# A nanobody against a RelE/ParE family toxin

An aspartate in a loop, touched by several side chains of the starting nanobody, was the most distinctive residue of this site. It belonged to a type II toxin-antitoxin system RelE/ParE family toxin from Bacillota.

Target sequence: MRIHFSSTKIEKILTNERLINRNYNKEHAKRIKSRLTELQSARNLSEIPQTPPPRRHKLNGDYRDCWGIDYSRNFRIIIEPMGNFDISDLSTITEVKIVTLEDYH

Starting nanobody: QVQLVESGGGLVQPGGSLRLSCAASGFILSDYNMNWYRQVPGQGLEWVTSIRVSGTTYYADSVKGRFTVSRDNPKSTVSLQMNSLKPEDTGVYYCMARDFLNAGYKHWGQGTQVTVSS

The predicted pose of the binder on its target:
């Protein structure tokens, strides 16, 4: 998929393996890099598995119309679909924006 | 240092209107998705509305069509226009921003009281 970023700061960190390694522990950095590669390689959002890993899941509340992509048990990447898409058909989502990474419970 | 300060709460009759404001400092507002939550007496914290960096807005079903969220990035403010207020809208309203690199960290304001009573 085409990957966008919510800010130039997040883009700088997540597009540079060295900066990923500086900002995250060794295990998280490895998994974050794997998830980013999987997102980039997928043709559309339906190709990202709902099973762990990456356990793609739709979010609610202040993350309405966003998805979580786990990189550890309590940690996920938050993505928002971009471009022209049908929210009810994940195969139409071919561009995503990385909103943030979070520790969640 | 991120700081959020809510204002504009008060006492209003059912069917009335209030406009809440959230003044933001210590960050560039245009880079953040912004949120309103409320604490209703006897209930948990409830998501009310969000406004994304793109300007896209989302509303809880309970407030959709009555509430309007907006942002003024040059003035570093987010506003919540509340119309057709009901007693069940009574609560403490908070604005919230999530931390940029760890969105598990939430920046909250102090809250503003809204009371809707007949």
């Amino acid at each position: 998929m085409r990957i966008h970023f919510s800010s130039t700061k997040i883009e700088k960190i997540l597009t540079n393996e060295r900066l990923i390694n500086r900002n995250y522990n060794k295990e998280h950095a490895k998994r974050i890099k794997s998830r980013l590669t999987e997102l980039q390689s997928a043709r559309n959002l339906s190709e990202i598995p709902q099973t762990p890993p990456p356990r793609r899941h739709k979010l609610n509340g202040d993350y309405r119309d966003c998805w979580g992509i786990d990189y550890s048990r309590n940690f996920r990447i938050i993505i928002e679909p971009m471009g022209n898409f049908d929210i009810s058909d994940l195969s139409t989502i071919t561009e995503v924006k990385i909103v943030t990474l979070e520790d969640y419970h | 240092q991120v700081q959020l300060v809510e204002s504009g709460g008060g006492l209003v009759q059912p069917g009335g209107s209030l406009r809440l404001s959230c003044a933001a400092s210590g960050f560039i507002l245009s880079d953040y998705n912004m949120n309103w939550y409320r604490q209703v007496p006897g209930q948990g914290l409830e998501w009310v509305t969000s406004i994304r960096v793109s300007g896209t807005t989302y509303y809880a079903d309970s407030v959709k069509g009555r509430f309007t969220v907006s942002r003024d990035n040059p003035k570093s403010t987010v506003s919540l226009q509340m119309n057709s207020l009901k007693p069940e809208d009574t609560g403490v309203y908070y604005c919230m921003a999530r931390d940029f690199l760890n969105a598990g960290y939430k920046h909250w304001g102090q809250g503003t009281q809204v009371t809707v009573s007949s």

Numbering runs sequentially along each chain, without an antibody scheme. That aspartate, target D62, met binder N35, Y37, W47, S50, R52 and R98, while CDR3 also reached the toxin's helix at K9 to I13 and its strand at T100 to E102. All structures and binding effects here were computed, not measured. Each design modified the baseline, the best nanobody so far.

## Design 1

S to I at position 50 and L to H at position 101 were predicted to make binding far weaker. The serine had rested against target D62 and the leucine against target I13. No reliable complex emerged, but isoleucine may have crowded the aspartate.

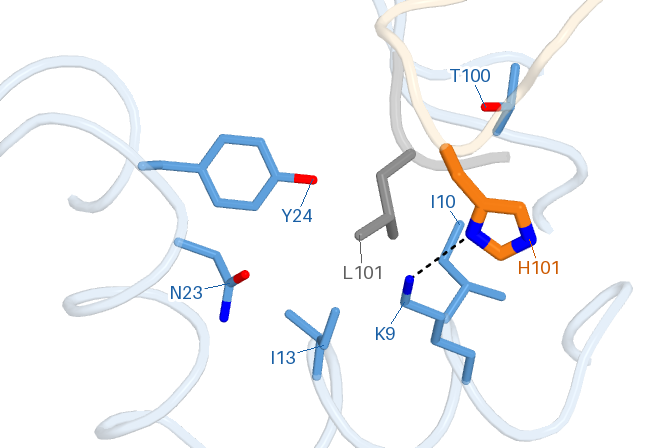
L to H at position 101 near target I13 and Y24, with the old side chain gray, the new orange and the target blue. Only one of the repeated predictions is pictured each time, with dashes for its possible hydrogen bonds; the text follows the consensus of the predictions, so the two can differ.

## Design 2

With R to S at position 52 and F to L at position 100, the nanobody was predicted to bind far more weakly. Its placement was uncertain. Serine could not reproduce the arginine's salt bridge to target E80, a plausible cost.

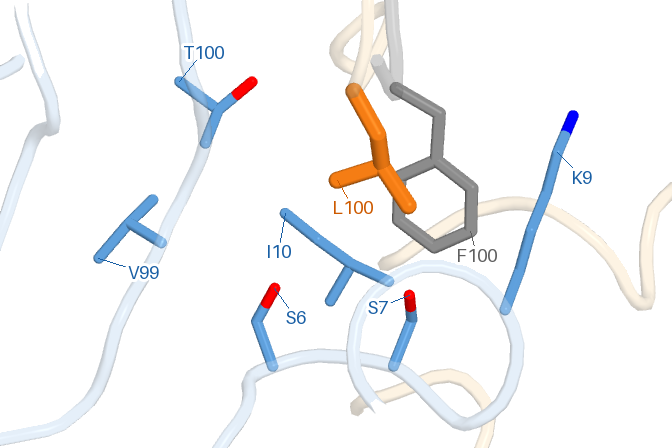
F to L at position 100, beside target S7, K9 and I10.

## Design 3

R to K at position 52, F to Y at position 100 and A to V at position 103 gave far weaker predicted binding. Lysine kept the charge but perhaps lacked arginine's hydrogen-bonding geometry. Without a trustworthy model, the cause stayed open.

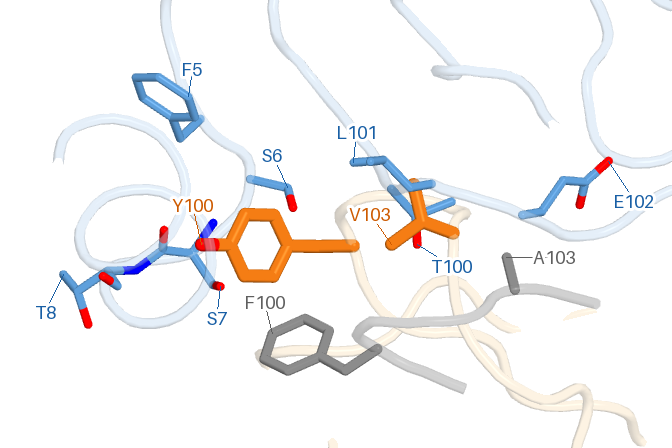
F to Y at position 100 and A to V at position 103, laid onto the earlier pose near target S7, T100 and E102.

## Design 4

Combining Y to R at position 58, F to I at position 100 and L to V at position 101 tightened predicted binding, and all three were carried forward. In CDR2, R58 kept the tyrosine's contacts and added salt bridges to target D65 and E80, suggesting that a cation suited this acidic patch.

In CDR3, I100 gave up the phenylalanine's packing against the helix but gained a main-chain hydrogen bond with target L101. Binder V101 lay against target K9 and I13, its backbone bonding to target Y24. Binder D31 also paired with target K9.

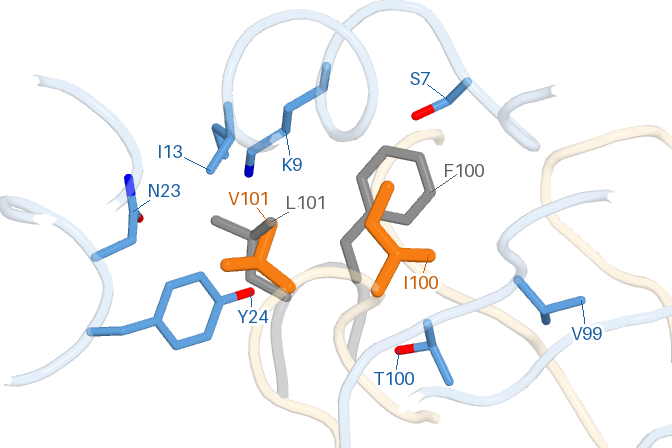
F to I at position 100 and L to V at position 101, with target K9, I13, Y24 and T100.

## Design 5

N to L at position 35, S to L at position 50 and G to M at position 104 weakened predicted binding greatly. No dependable pose was found. The leucines replaced polar neighbours of target D62, possibly burying its charge against hydrocarbon.

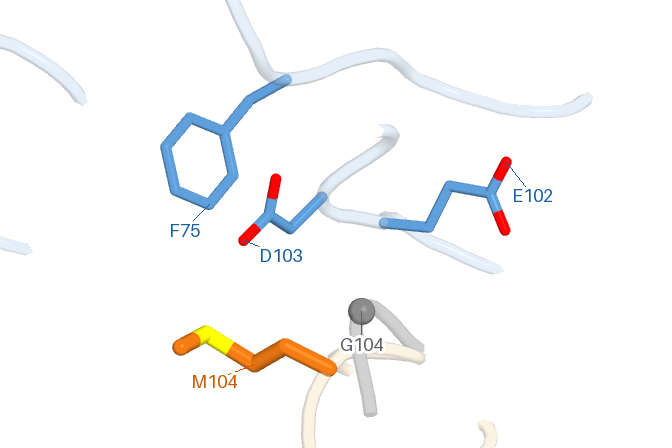
G to M at position 104, near target F75, E102 and D103.

## Design 6

A design with N to I at position 33 and G to L at position 104 was predicted to bind much more weakly. It could not be placed reliably. The glycine had only grazed target E102 and D103, and may have allowed a CDR3 conformation that a side chain disfavored.

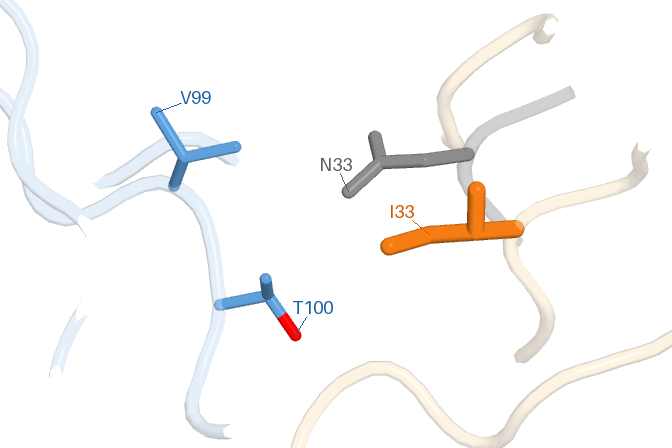
N to I at position 33, beside target V99 and T100.

## Design 7

S to D at position 54 with R to K at position 98 was predicted to bind more tightly and became the baseline. In CDR2, D54 exchanged the serine's contact with target S6 for a salt bridge to target K97. In CDR3, K98 lost the arginine's bridge to target D62, kept that to E102, and hydrogen-bonded to target T100 and the L101 backbone. Gains along the strands apparently outweighed losses at the loop.

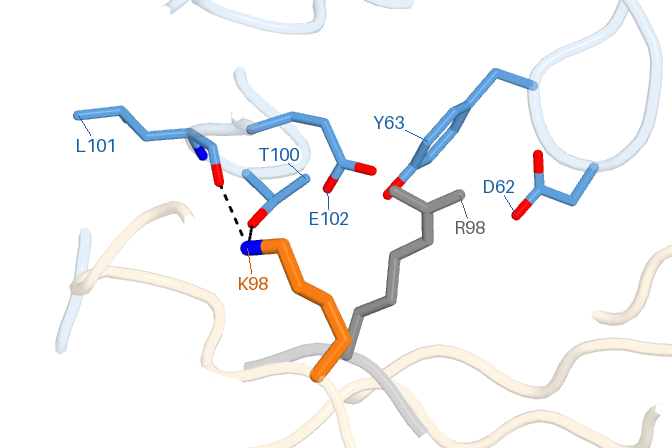
R to K at position 98, among target D62, T100, L101 and E102.

## Design 8

Predicted binding fell steeply with S to D at position 50 and Y to H at position 59. The complex was too uncertain to read, though an aspartate beside target D62 could have been repelled. Binder Y59 had used its backbone to bond with target R64.

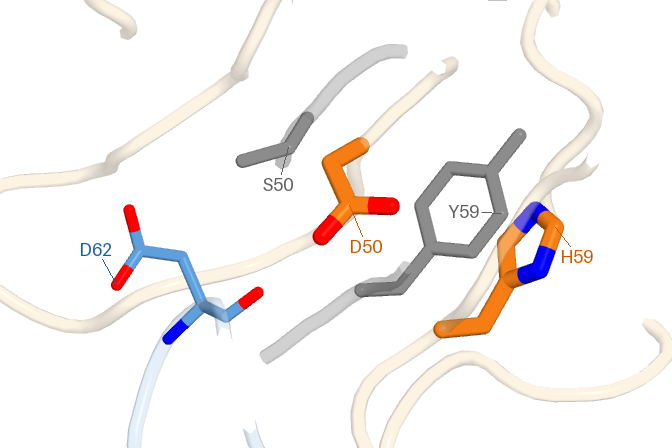
S to D at position 50 and Y to H at position 59, with target D62.

## Design 9

R to Y at position 52 and I to Q at position 100 left the nanobody predicted to bind far more weakly. Binder Q100 added hydrogen bonds to target S6 and S7, and Y52 lay against target Y63 and V99. However, the arginine's bridge to target E80 and binder K98's hydrogen bonds to the strand disappeared, which probably mattered more.

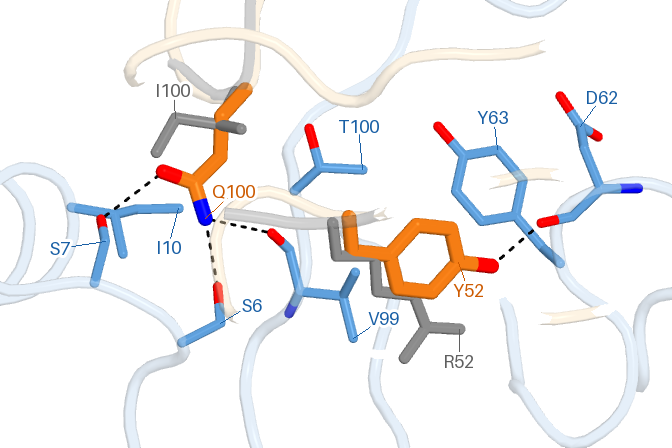
I to Q at position 100 and R to Y at position 52, with target S6, S7, Y63 and V99.

## Design 10

Together, D to Q at position 31, S to R at position 50 and R to G at position 52 gave much weaker predicted binding. Binder Q31 reduced the salt bridge with target K9 to a hydrogen bond. R50 reached target D62 and Y63 but not E80, so a nearby arginine did not seem to replace R52.

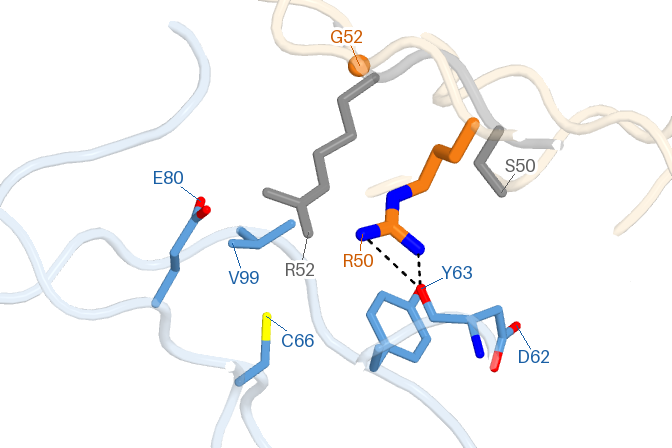
R to G at position 52 and S to R at position 50, near target D62, Y63 and E80.

## Design 11

With N to W at position 33 and A to P at position 103, the design was predicted to bind more weakly. Proline kept the alanine's contacts, and tryptophan spread over target Y63, V99 and T100. Binder D31 lost target K9, although other salt bridges formed. The bulky ring may have disturbed CDR1, but the contacts gave no clear answer.

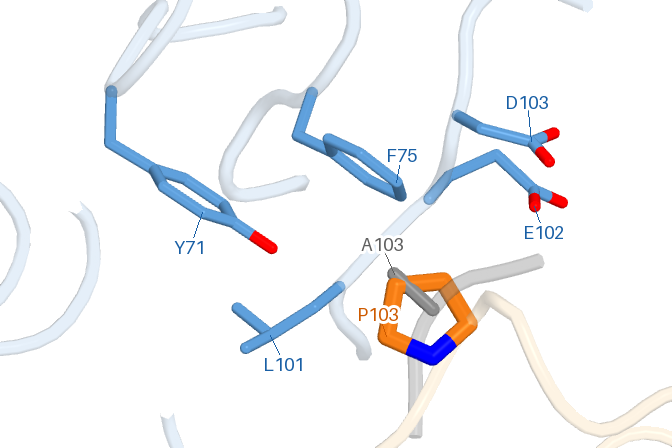
A to P at position 103, beside target F75, L101 and E102.

## Design 12

S to D at position 50, R to W at position 52 and D to E at position 54 sharply weakened predicted binding. The pose shifted, and positions 52 and 54 lost their bridges to target E80 and K97. Binder D50 ended up near target E102, and binder R58 near target R76, both probably repulsive pairings.

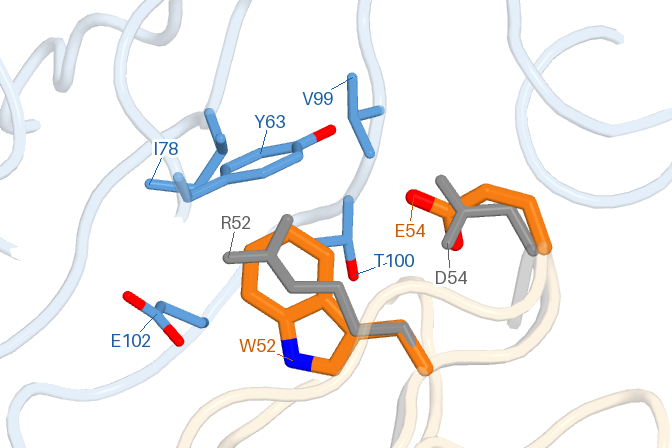
R to W at position 52 and D to E at position 54 near target I78, V99 and T100, with the old binder laid onto the new pose.

## Design 13

Far weaker binding was predicted for I to F at position 100 with G to N at position 104. Phenylalanine returned to the helix and asparagine bonded to the target D103 backbone, but binder positions 98 and 100 both lost hydrogen bonds to target L101. Pairing with the strand seemed worth more than aromatic packing.

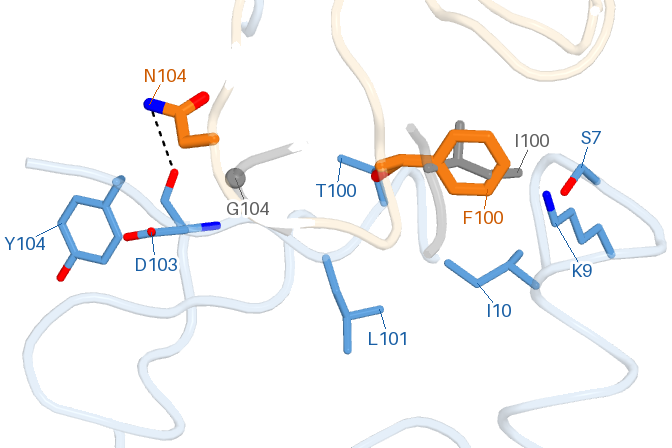
I to F at position 100 and G to N at position 104, with target K9, I10, L101 and D103.

## Design 14

R to L at position 52 plus V to L at position 53 was predicted to bind far more weakly. No convincing complex resulted. The valine had touched target S6, but the likelier cost was again the arginine's pairing with target E80.

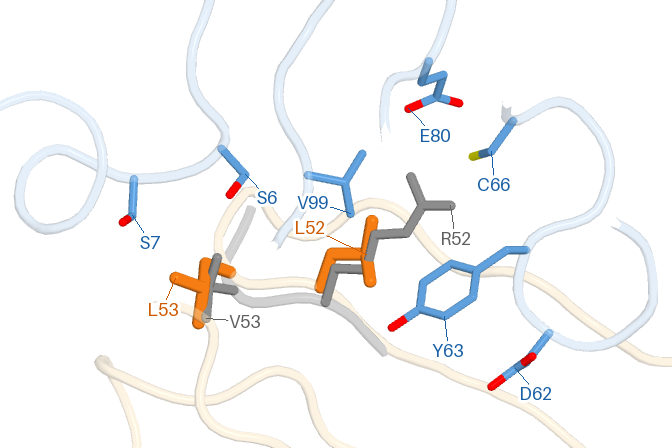
R to L at position 52 and V to L at position 53, near target S6, E80 and V99.

## Design 15

L to F at position 29 and A to P at position 103 made predicted binding tighter, and both were kept. Position 29 made no lasting target contact. Proline sat against target F75, L101 and E102 as alanine had, while binder K106 gained a bridge to target E102. Proline may have stiffened CDR3, although it had also appeared in design 11, so its contribution remained uncertain.

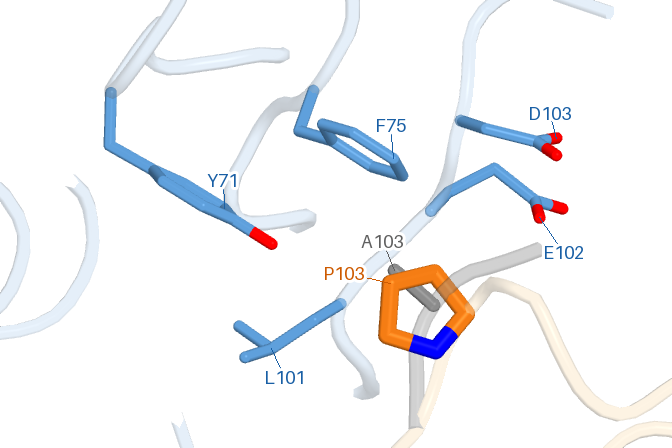
A to P at position 103, with target Y71, F75, L101 and E102.

## Design 16

Y to F at position 32, N to I at position 33 and N to D at position 102 left predicted binding essentially unchanged, so the baseline stood. Binder I33 settled against target T100, while the other two had no steady partner and binder V53 lost target S6.

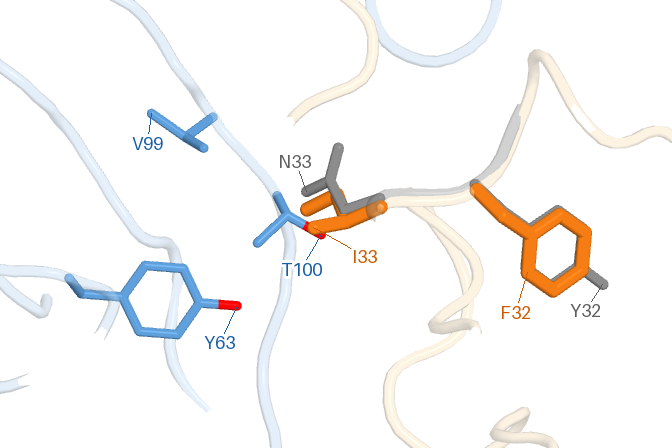
N to I at position 33 and Y to F at position 32, near target Y63, V99 and T100.

## Design 17

Carrying N to I at position 33, G to L at position 55, T to V at position 56 and Y to L at position 105, the nanobody was predicted to bind more tightly. Of these, only I33 consistently touched the target, at T100, as it had without net benefit in design 16. Binder D99 gained a bridge to target K9, while R58 lost one to target D65. These contacts did not readily explain the gain.

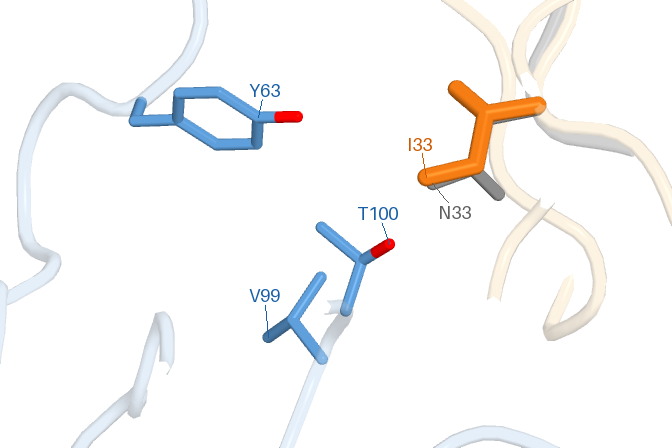
N to I at position 33, beside target Y63, V99 and T100.

## What this target wants

Design 17 was the best overall, predicted to bind far more tightly than the start, with a confidently modelled interface. It combined the substitutions of designs 4, 7, 15 and 17.

Final nanobody: QVQLVESGGGLVQPGGSLRLSCAASGFIFSDYIMNWYRQVPGQGLEWVTSIRVDLVTRYADSVKGRFTVSRDNPKSTVSLQMNSLKPEDTGVYYCMAKDIVNPGLKHWGQGTQVTVSS

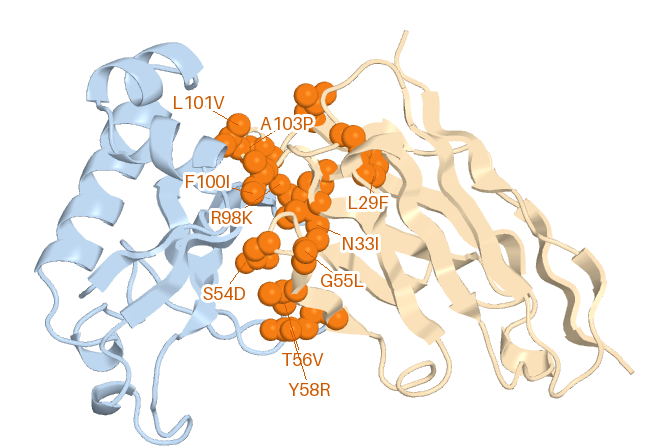
The final complex, with the target pale blue, the binder pale orange and side chains differing from the start as orange spheres.

Because substitutions always came in groups, individual preferences are inferences. The predictions favored complementary charges: binder R52 and R58 at target E80, D54 at target K97, D31 and D99 at target K9, and K106 at target E102 and D103. They also favored a CDR3 that hydrogen-bonded to the target strand through K98 and the I100 backbone, with compact nonpolar side chains at binder positions 100, 101 and 103 covering target I10, I13 and F75.

They argued against replacing binder R52, enlarging S50 or G104, or restoring phenylalanine at position 100. Every design that did so was predicted to bind far more weakly, even when it made new contacts.